The target was the glutathione import ATP-binding protein GsiA, or possibly one domain of it: MDQRLPDAADDALPEPARDVLLDIRNLHVSVPGKSSSKTIIDGLNLQLRSGEIVALVGESGSGKSMTALSLMRLLPSAASITGGQVLFRGRDVLGMSQAELNHLRGGHIAMIFQQPQAMLDPTSRVGVQVAEALWKHRRPDRSSVKERVIKLLADVGIPAPASRIDCFAHELSGGMAQRVMMAAAMSGEPQILIADEPTTALDVTVQVQILKLLDEQRRKRNLAILLITHDLSIVSAIADRVAVMYAGRIVEEGPARDILKHPRHPYTRALVQCSLLKADENGRLYSIPAAPTALATGQGCRFLPRCPTAAANGISAHCLEQEPQLSTYDRTCMARCWAVACNDHPAMATSGVHA

The starting design was a 78-residue minibinder: MGSKKIPWSLIRAFAGLPEARDIIYEVSSNSKLDTYSERLDAYEEVLERIRERFKNDPDVLERVNRLLERVRKAKREL

Here is the predicted structure of the unmutated complex.
Amino acid sequence: MDQRLPDAADDALPEPARDVLLDIRNLHVSVPGKSSSKTIIDGLNLQLRSGEIVALVGESGSGKSMTALSLMRLLPSAASITGGQVLFRGRDVLGMSQAELNHLRGGHIAMIFQQPQAMLDPTSRVGVQVAEALWKHRRPDRSSVKERVIKLLADVGIPAPASRIDCFAHELSGGMAQRVMMAAAMSGEPQILIADEPTTALDVTVQVQILKLLDEQRRKRNLAILLITHDLSIVSAIADRVAVMYAGRIVEEGPARDILKHPRHPYTRALVQCSLLKADENGRLYSIPAAPTALATGQGCRFLPRCPTAAANGISAHCLEQEPQLSTYDRTCMARCWAVACNDHPAMATSGVHA
Amino acid sequence: MGSKKIPWSLIRAFAGLPEARDIIYEVSSNSKLDTYSERLDAYEEVLERIRERFKNDPDVLERVNRLLERVRKAKREL
């Protein structure tokens, strides 16, 4: 009789790759423009595996939040998904009925946001809100609900949770409200958490505590996290992989450590430089230059108007005429850049840049 | 930016109604949601606009009126 080994064997053995829980394939999202539709997300590919933290980063307007809303089909009505697939455990979310979507939302994929006070119902006691997904998706015995809610609140570090269950959100500190939001998100026992700027509104000390909580919940529950943030220090602290988004495209992706230490795409390099808060010789902080004009390159690289690398490498004409594809440049890293994809001779590369 | 202030409880209540979601997104993007009073005001505005838009839908009206009564009770107790 072959018994499973329940202890450290799971940590030590080479296991098959983590299951792909969410597989975004060639996702396209458009909104109406003045004369024609405007593409917001243009062929996005991204995978999220059990127990994995993937950070999606980029400037405002890159499509990060629209990506998150697409995953649960919560886009504004003016926006439409015009192509691709969103596979959750092999099932395409884009083909789900409303009943299936209602079960997906909170029961399999949960979200948390930047401002927990805005996310929580101000007129409902926090215990009721934490219980909501539990009632909807787990169907517990009525007699056990309060105990399970208290346990969820304790699990996220709420002190005296039995007395806190009757509080309203406005009666809690910002850090405590964040923890309640986490407990509410976890009550449906989801496999995926989408965290949209979860620490941006918090001071540094509370931010560190919340990041530790996210990582703990990830490990404890084998929870997959899609982390949307503009803060690369957060990515460095807890993300396993990062995908950099620019103008509706993924322009670089790979293990977070590799991408942050040795960014290859010019946009990623600029983002890393901004996150280091380096001041120039006049005491001004670095910012990524705005595009000189709103020229549509049509078929070329979308970053070209802001890119210092194309001219330095003598490839501006190529970058103007043809958009690079996302190509592997290391076993596990990919970039959408001709300077990387063309396998430029090392002597021709810009080798002196360390940030 | 404005999407980071999404009142998720309202989205859950009206997720199947695209026009109601649009109202929620519009009000949240145009509102400060920093204080309790501001959040109650935003909730009331959303619910009033959903009530008007869906005035011929009894099931929606029942949900809206229930939620609106809670908001108005909370505002009276400020």
């Amino acid at each position: 009789m072959d018994q499973r080994l329940p202890d450290a064997a799971d940590d030590a053995l080479p296991e098959p790759a983590r299951d792909v829980l969410l597989d975004i394939r060639n996702l396209h999202v458009s909104v109406p423009g003045k004369s024609s539709s405007k593409t917001i997300i243009d062929g996005l590919n991204l995978q999220l595996r059990s127990g994995e933290i993937v950070a999606l980063v980029g400037e405002s307007g890159s499509g990060k939040s629209m990506t998150a809303l697409s995953l649960m089909r919560l886009l504004p009505s003016a926006a439409s998904i015009t192509g691709g697939q969103v596979l959750f455990r092999g099932r395409d979310v884009l083909g789900m009925s409303q009943a299936e979507l209602n079960h997906l939302r909170g029961g399999h994929i949960a979200m948390i946001f930047q401002q927990p006070q805005a996310m929580l119902d101000p007129t409902s006691r926090v215990g009721v809100q934490v219980a909501e997904a539990l009632w909807k998706h787990r169907r517990p015995d009525r007699s056990s609900v309060k105990e399970r809610v208290i346990k969820l609140l304790a699990d996220v570090g709420i002190p005296a949770p039995a007395s806190r269950i009757d509080c309203f959100a406005h009666e809690l500190s910002g850090g405590m409200a964040q923890r309640v939001m986490m407990a509410a998100a976890m009550s449906g026992e989801p496999q995926i958490l989408i965290a949209d700027e979860p620490t941006t509104a918090l001071d540094v000390t509370v931010q560190v505590q919340i990041l530790k909580l996210l990582d703990e919940q990830r490990r404890k529950r084998n929870l997959a996290i899609l982390l949307i943030t503009h803060d690369l220090s957060i990515v460095s602290a807890i993300a396993d992989r990062v995908a950099v988004m620019y103008a509706g495209r993924i322009v670089e992706e790979g293990p977070a450590r590799d991408i942050l230490k040795h960014p290859r795409h010019p946009y990623t390099r600029a983002l890393v430089q901004c996150s280091l808060l380096k001041a120039d010789e006049n005491g001004r902080l670095y910012s990524i230059p705005a595009a000189p004009t709103a020229l549509a390159t049509g078929q070329g690289c979308r970053f070209l108007p802001r890119c210092p690398t194309a001219a330095a490498n003598g490839i501006s004409a190529h970058c103007l005429e043809q958009e690079p594809q996302l190509s592997t440049y290391d076993r596990t890293c990919m970039a959408r850049c001709w300077a990387v994809a063309c396998n430029d001779h090392p002597a021709m590369a810009t080798s002196g840049v360390h940030a | 930016m404005g999407s980071k202030k999404i009142p998720w409880s309202l989205i859950r209540a009206f997720a199947g109604l695209p026009e109601a979601r649009d109202i929620i997104y519009e009000v949240s993007s145009n509102s400060k949601l920093d204080t309790y009073s501001e959040r109650l005001d935003a909730y009331e505005e959303v619910l009033e606009r959903i009530r008007e838009r869906f005035k011929n839908d009894p099931d929606v009206l029942e949900r809206v009126n229930r939620l609106l009564e809670r908001v108005r009770k909370a505002k009276r107790e400020l």

The site combined hydrophobic target residues (Leu74, Phe113, Met119, Pro122) with charged ones (Arg105, Asp121, Glu132). Structures and effects on binding were all computed, not measured. Below, mutated residues are the binder's, and the partners they touch are the target's.

## Round 1: positions 36 and 70

Arginine went in place of Tyr36, which lay against Pro122 and His170, and lysine in place of Arg70, which paired with Asp121 and hydrogen-bonded to Thr123. This form was predicted to perform on a par with the starting design, which remained the lead. Arg36 hydrogen-bonded to His170 and the Pro122 backbone, and Lys70 to Ser124, perhaps offsetting the lost salt bridge.

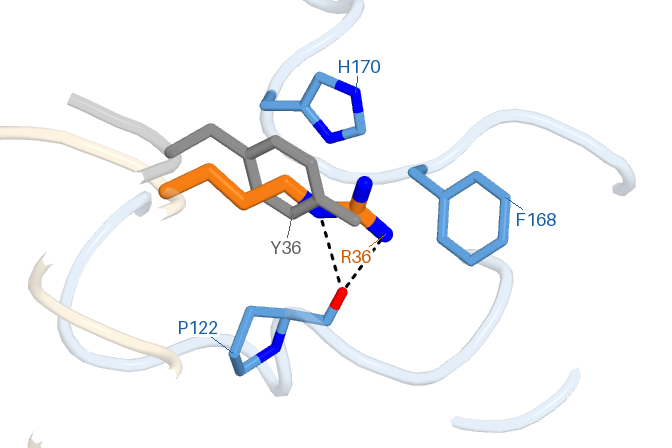
Arginine in place of Tyr36 near the target's Pro122, Phe168 and His170, with the old side chain gray, the new orange and the target blue. Here and below, any dashes link polar atoms that lie close in one sampled model; the text counts only contacts that most of the models share.

## Round 2: positions 40 and 70

Glutamine replaced Leu40, which rested on Pro122, and glutamate replaced Arg70, the partner of Asp121. Predicted affinity fell steeply. No reliable bound arrangement emerged, but charge repulsion from Asp121 and a lost hydrophobic contact were both plausible causes.

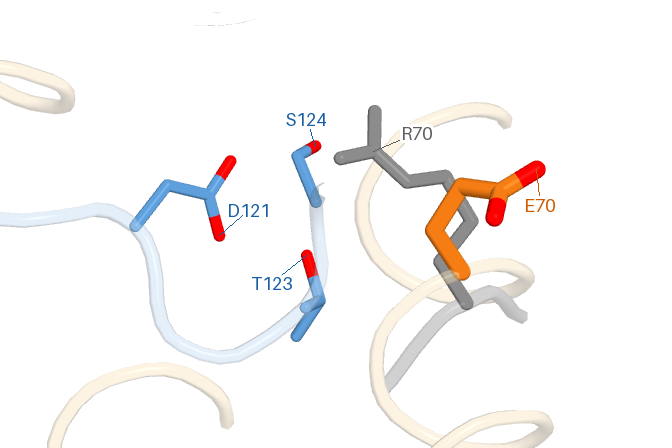
Glutamate in place of Arg70, with the target's Asp121, Thr123 and Ser124.

## Round 3: positions 6 and 43

Tryptophan went in place of Ile6, which grazed Ala118 and Met119, and methionine in place of Tyr43, which lay across Asp121 and Pro122. Computed affinity moved downward. Trp6 remained peripheral, Met43 kept only Pro122, and the binder's Ser9 lost its backbone bond to Met119. A flat ring may cover this loop better than a flexible chain.

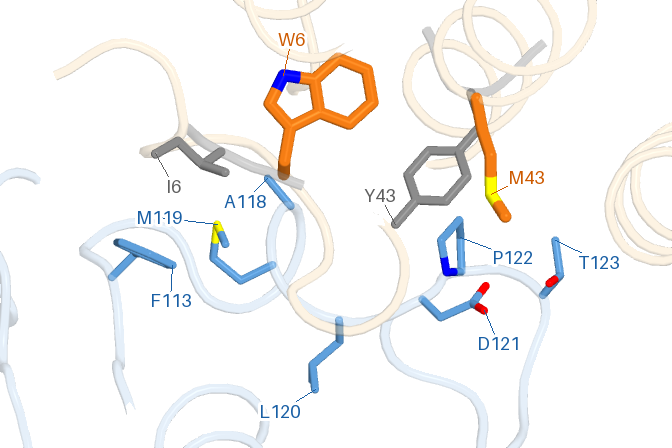
Methionine at 43 and tryptophan at 6, with the target's Phe113 and Ala118 to Thr123.

## Round 4: positions 40 and 70

Phenylalanine replaced Leu40, beside Pro122, and histidine replaced Arg70, beside Asp121 and Thr123. Modelled binding was greatly reduced. Phe40 still met Pro122, but His70 only brushed Thr123. Together with the tolerated lysine, this suggested a need for a long, positive side chain at 70, although both large losses also involved Leu40.

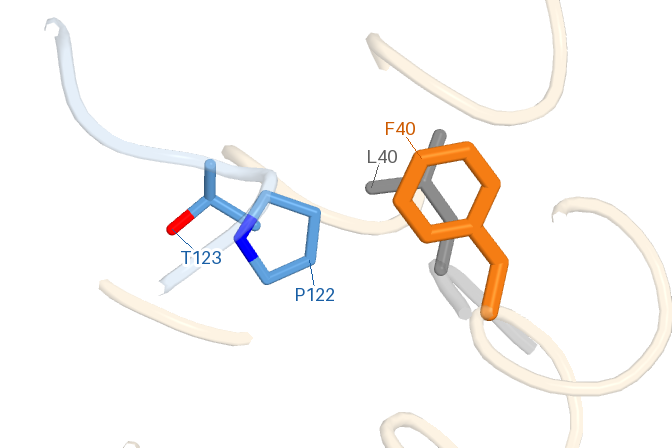
Phenylalanine in place of Leu40, with the target's Pro122 and Thr123.

## Round 5: positions 9 and 16

Alanine went in place of Ser9, which touched Asp121 and shared a backbone bond with Met119, and asparagine in place of Gly16, which skimmed Gln98. This form was predicted to outperform the starting design and became the current lead. Ala9 kept serine's contacts, while Asn16 packed against Gln98 and hydrogen-bonded to Asn102 and Arg105. The new amide was the likelier contributor, though alanine may also have steadied the first helix.

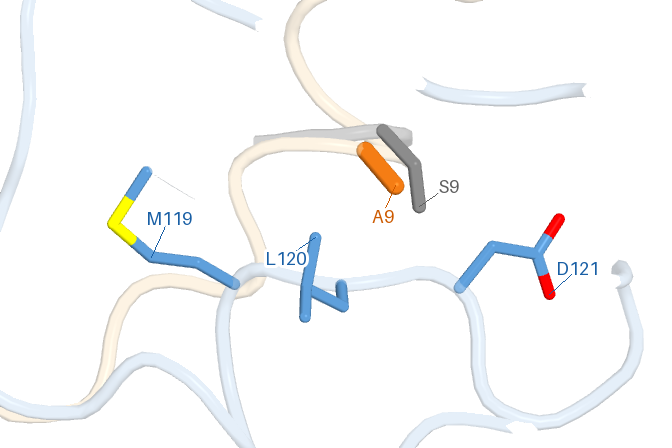
Alanine in place of Ser9, with the target's Met119, Leu120 and Asp121.

## Round 6: positions 4 and 71

Glycine replaced Lys4, which leaned on Gln114, and threonine replaced Val71, at the fringe of Thr123. Predicted affinity was preserved, and the lead stood. Both new residues made only glancing contact, suggesting that neither original side chain contributed much.

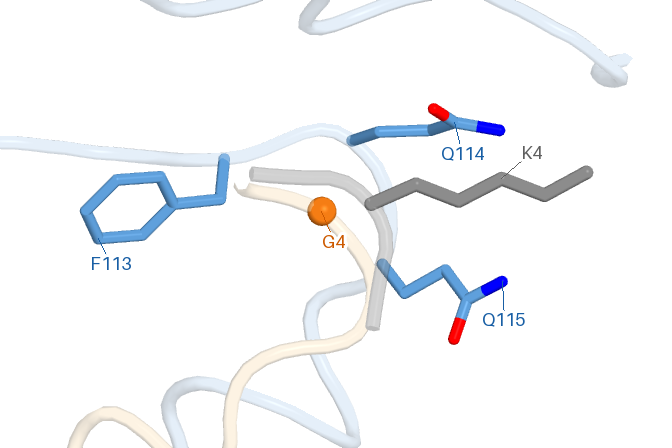
Glycine in place of Lys4, with the target's Phe113, Gln114 and Gln115.

## Round 7: positions 15 and 71

Valine went in place of Ala15, which sat against Arg105, and leucine in place of Val71, which barely reached Thr123. Computed affinity declined. Val15 kept its partner and Leu71 pressed onto Thr123, but three binder contacts vanished: Ile11 with Leu74, Arg12 with Glu132 and Asn16 with Arg105. The added bulk may have shifted the binder.

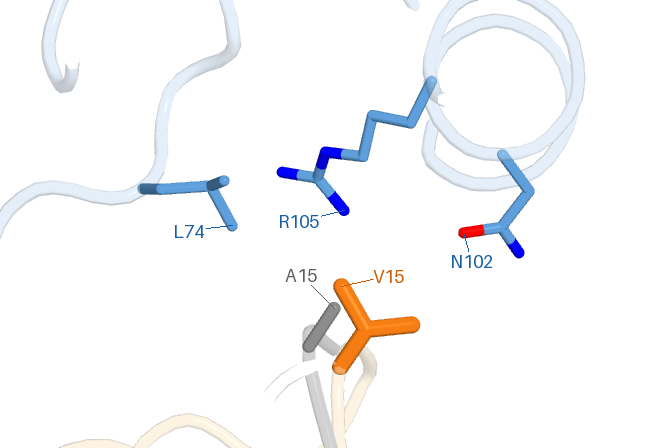
Valine in place of Ala15, with the target's Leu74, Asn102 and Arg105.

## Round 8: positions 5 and 15

Aspartate replaced Lys5, which grazed Gln115, and isoleucine replaced Ala15, next to Arg105. Binding was predicted to be maintained, leaving the lead unchanged. Asp5 made no lasting contact, Ile15 additionally reached Leu74, and the binder's Trp8 traded several contacts for Ala118. Since a larger branched residue fitted at 15, size there could not simply explain round 7.

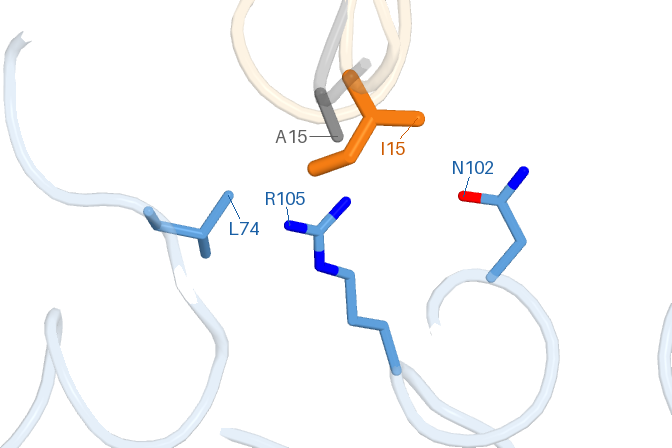
Isoleucine in place of Ala15, with the target's Leu74, Asn102 and Arg105.

## Round 9: positions 4 and 7

Glycine went in place of Lys4, which contacted Gln114, and leucine in place of Pro7, which skimmed Ala118. The modelled complex performed better than the current lead, and both mutations were carried forward. Neither new residue made substantial contact, though the binder's Arg39 gained a hydrogen bond to Gln117. Round 6 hinted that Gly4 was neutral, so removing proline may have relaxed the backbone, but the contacts left this uncertain.

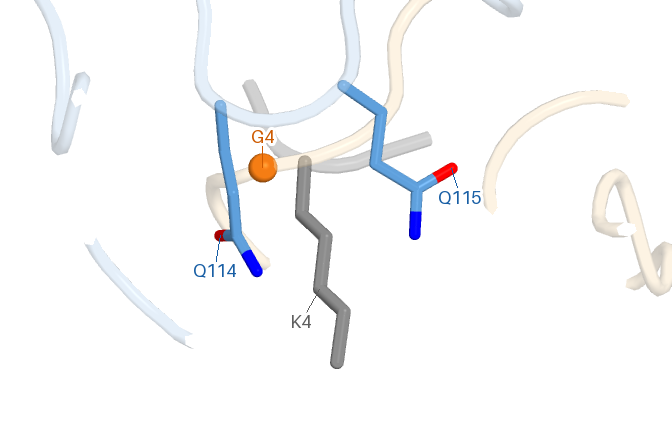
Glycine in place of Lys4, with the target's Gln114 and Gln115.

## Round 10: positions 5 and 8

Glutamine replaced the peripheral Lys5, and phenylalanine replaced Trp8, which nestled among Met72, Leu74, Met111, Phe113 and Met119. Predicted affinity held steady, and the lead was retained. Gln5 stayed marginal, while Phe8 kept every partner except Met72, so the smaller ring apparently sufficed.

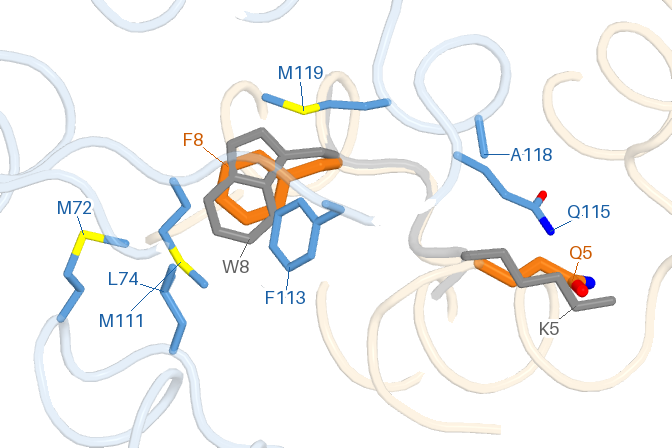
Phenylalanine at 8 and glutamine at 5, with target residues including Met72, Leu74, Met111, Phe113 and Met119.

## Round 11: positions 9 and 33

Valine went in place of Ala9, which met Met119 and Asp121, and glycine in place of Leu33, which brushed Gln115 and Ala118. Computed affinity slipped. Val9 touched Leu120 and Asp121, its backbone bond moved to Ala118, Gly33 lost contact, and the binder's Arg39 lost its bond to Gln117. Either crowding at 9 or a looser loop at 33 could have been responsible.

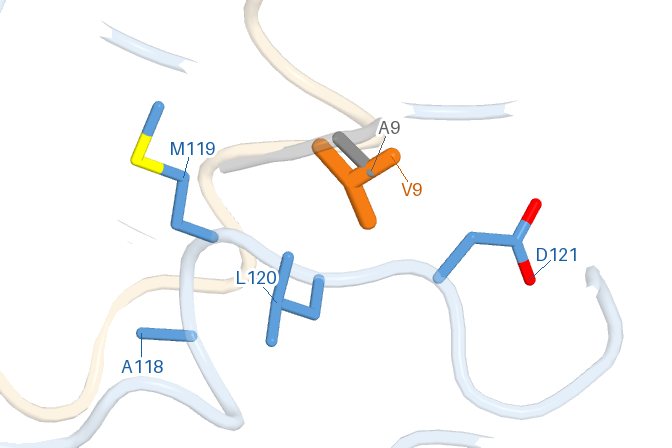
Valine in place of Ala9, with the target's Ala118 to Asp121.

## Round 12: positions 15 and 33

Histidine replaced Ala15, beside Arg105, and phenylalanine replaced Leu33, at the edge of Gln115 and Ala118. Modelled binding was maintained, and the lead stood. Phe33 settled on Ala118. His15 touched Asn102 and hydrogen-bonded to Arg105, but the binder's Asn16 lost its own bond to that arginine, suggesting an even exchange.

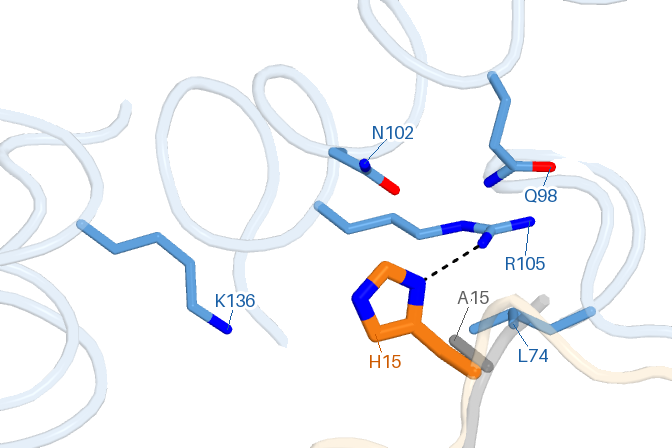
Histidine in place of Ala15, with the target's Leu74, Gln98, Asn102, Arg105 and Lys136.

## Round 13: positions 5 and 21

Arginine went in place of Lys5, which grazed Gln115 and Ala118, and phenylalanine in place of Arg21, which lay on Leu74 and hydrogen-bonded to the Leu75 backbone. This form was predicted to perform worse than the current lead. Arg5 had no stable partner, and Phe21 only skimmed Leu74 and Arg105. The ring's inability to supply arginine's hydrogen bond probably contributed.

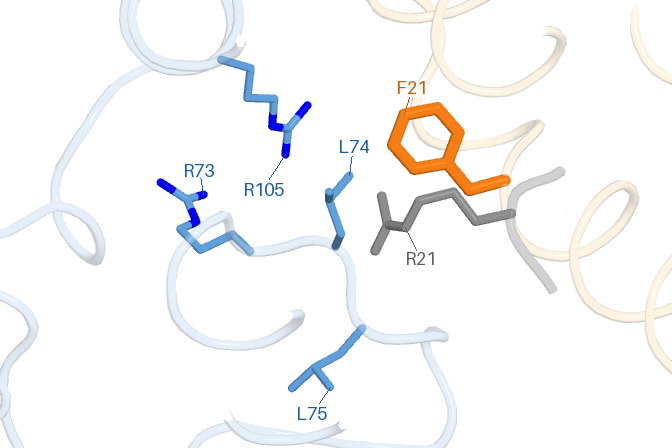
Phenylalanine in place of Arg21, with the target's Arg73, Leu74, Leu75 and Arg105.

## Round 14: positions 3 and 5

Alanine replaced Ser3, which brushed Ser65 and Asp196, and arginine again replaced the peripheral Lys5. Predicted affinity was preserved, and the lead was kept. Ala3 just reached Glu197 and Arg5 again lacked a partner, which pointed to Phe21 as the likelier cause of the preceding loss.

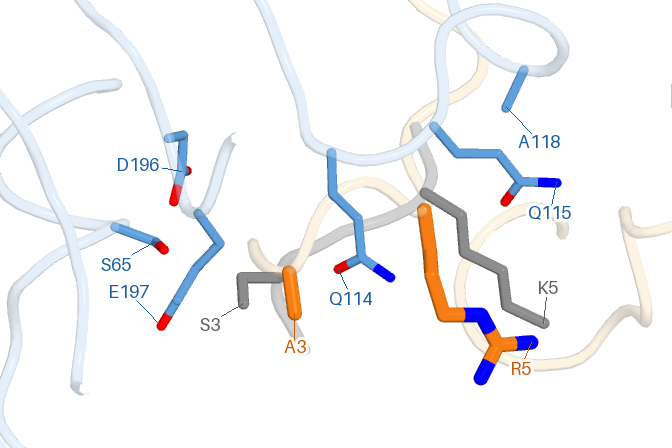
Alanine at 3 and arginine at 5, with the target's Ser65, Gln114, Gln115, Ala118, Asp196 and Glu197.

## The final design and the preferences of the site

The best design came from round 9, carried Gly4, Leu7, Ala9 and Asn16, and was predicted to bind better than the starting one: MGSGKILWALIRAFANLPEARDIIYEVSSNSKLDTYSERLDAYEEVLERIRERFKNDPDVLERVNRLLERVRKAKREL

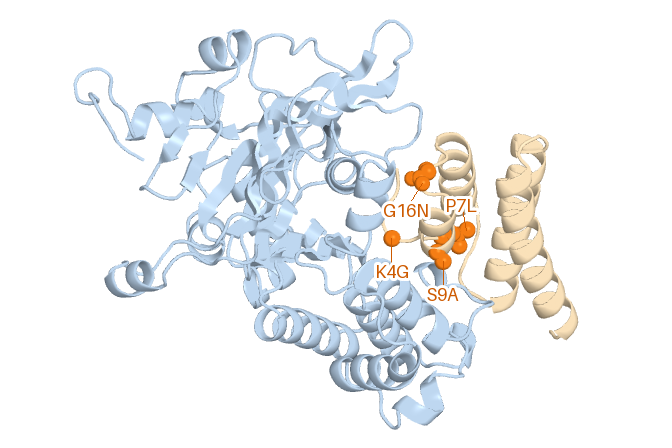
The final complex, with the target pale blue, the binder pale orange and the changed side chains as orange spheres.

The predictions favored an aromatic residue at binder position 8 for the hydrophobic patch around the target's Leu74 and Phe113, a small residue at 9, asparagine at 16 facing Asn102 and Arg105, and arginine at 21 for the Leu75 backbone. Along the target's Asp121 to Thr123 loop, they favored leucine at 40, tyrosine at 43 and a long, positive side chain at 70. The binder's Arg12, Asp22 and Tyr25 supplied further polar contacts but were never varied.

Binder positions 3 to 5 and 36 tolerated change, as did 15 in two of three cases, and leucine appeared preferable to proline at 7. Because mutations came in pairs, these assignments remained inferences. The predictions argued most strongly against replacing Leu40 while removing the positive charge at 70, and more tentatively against phenylalanine at 21 or extra bulk at 9 and 71.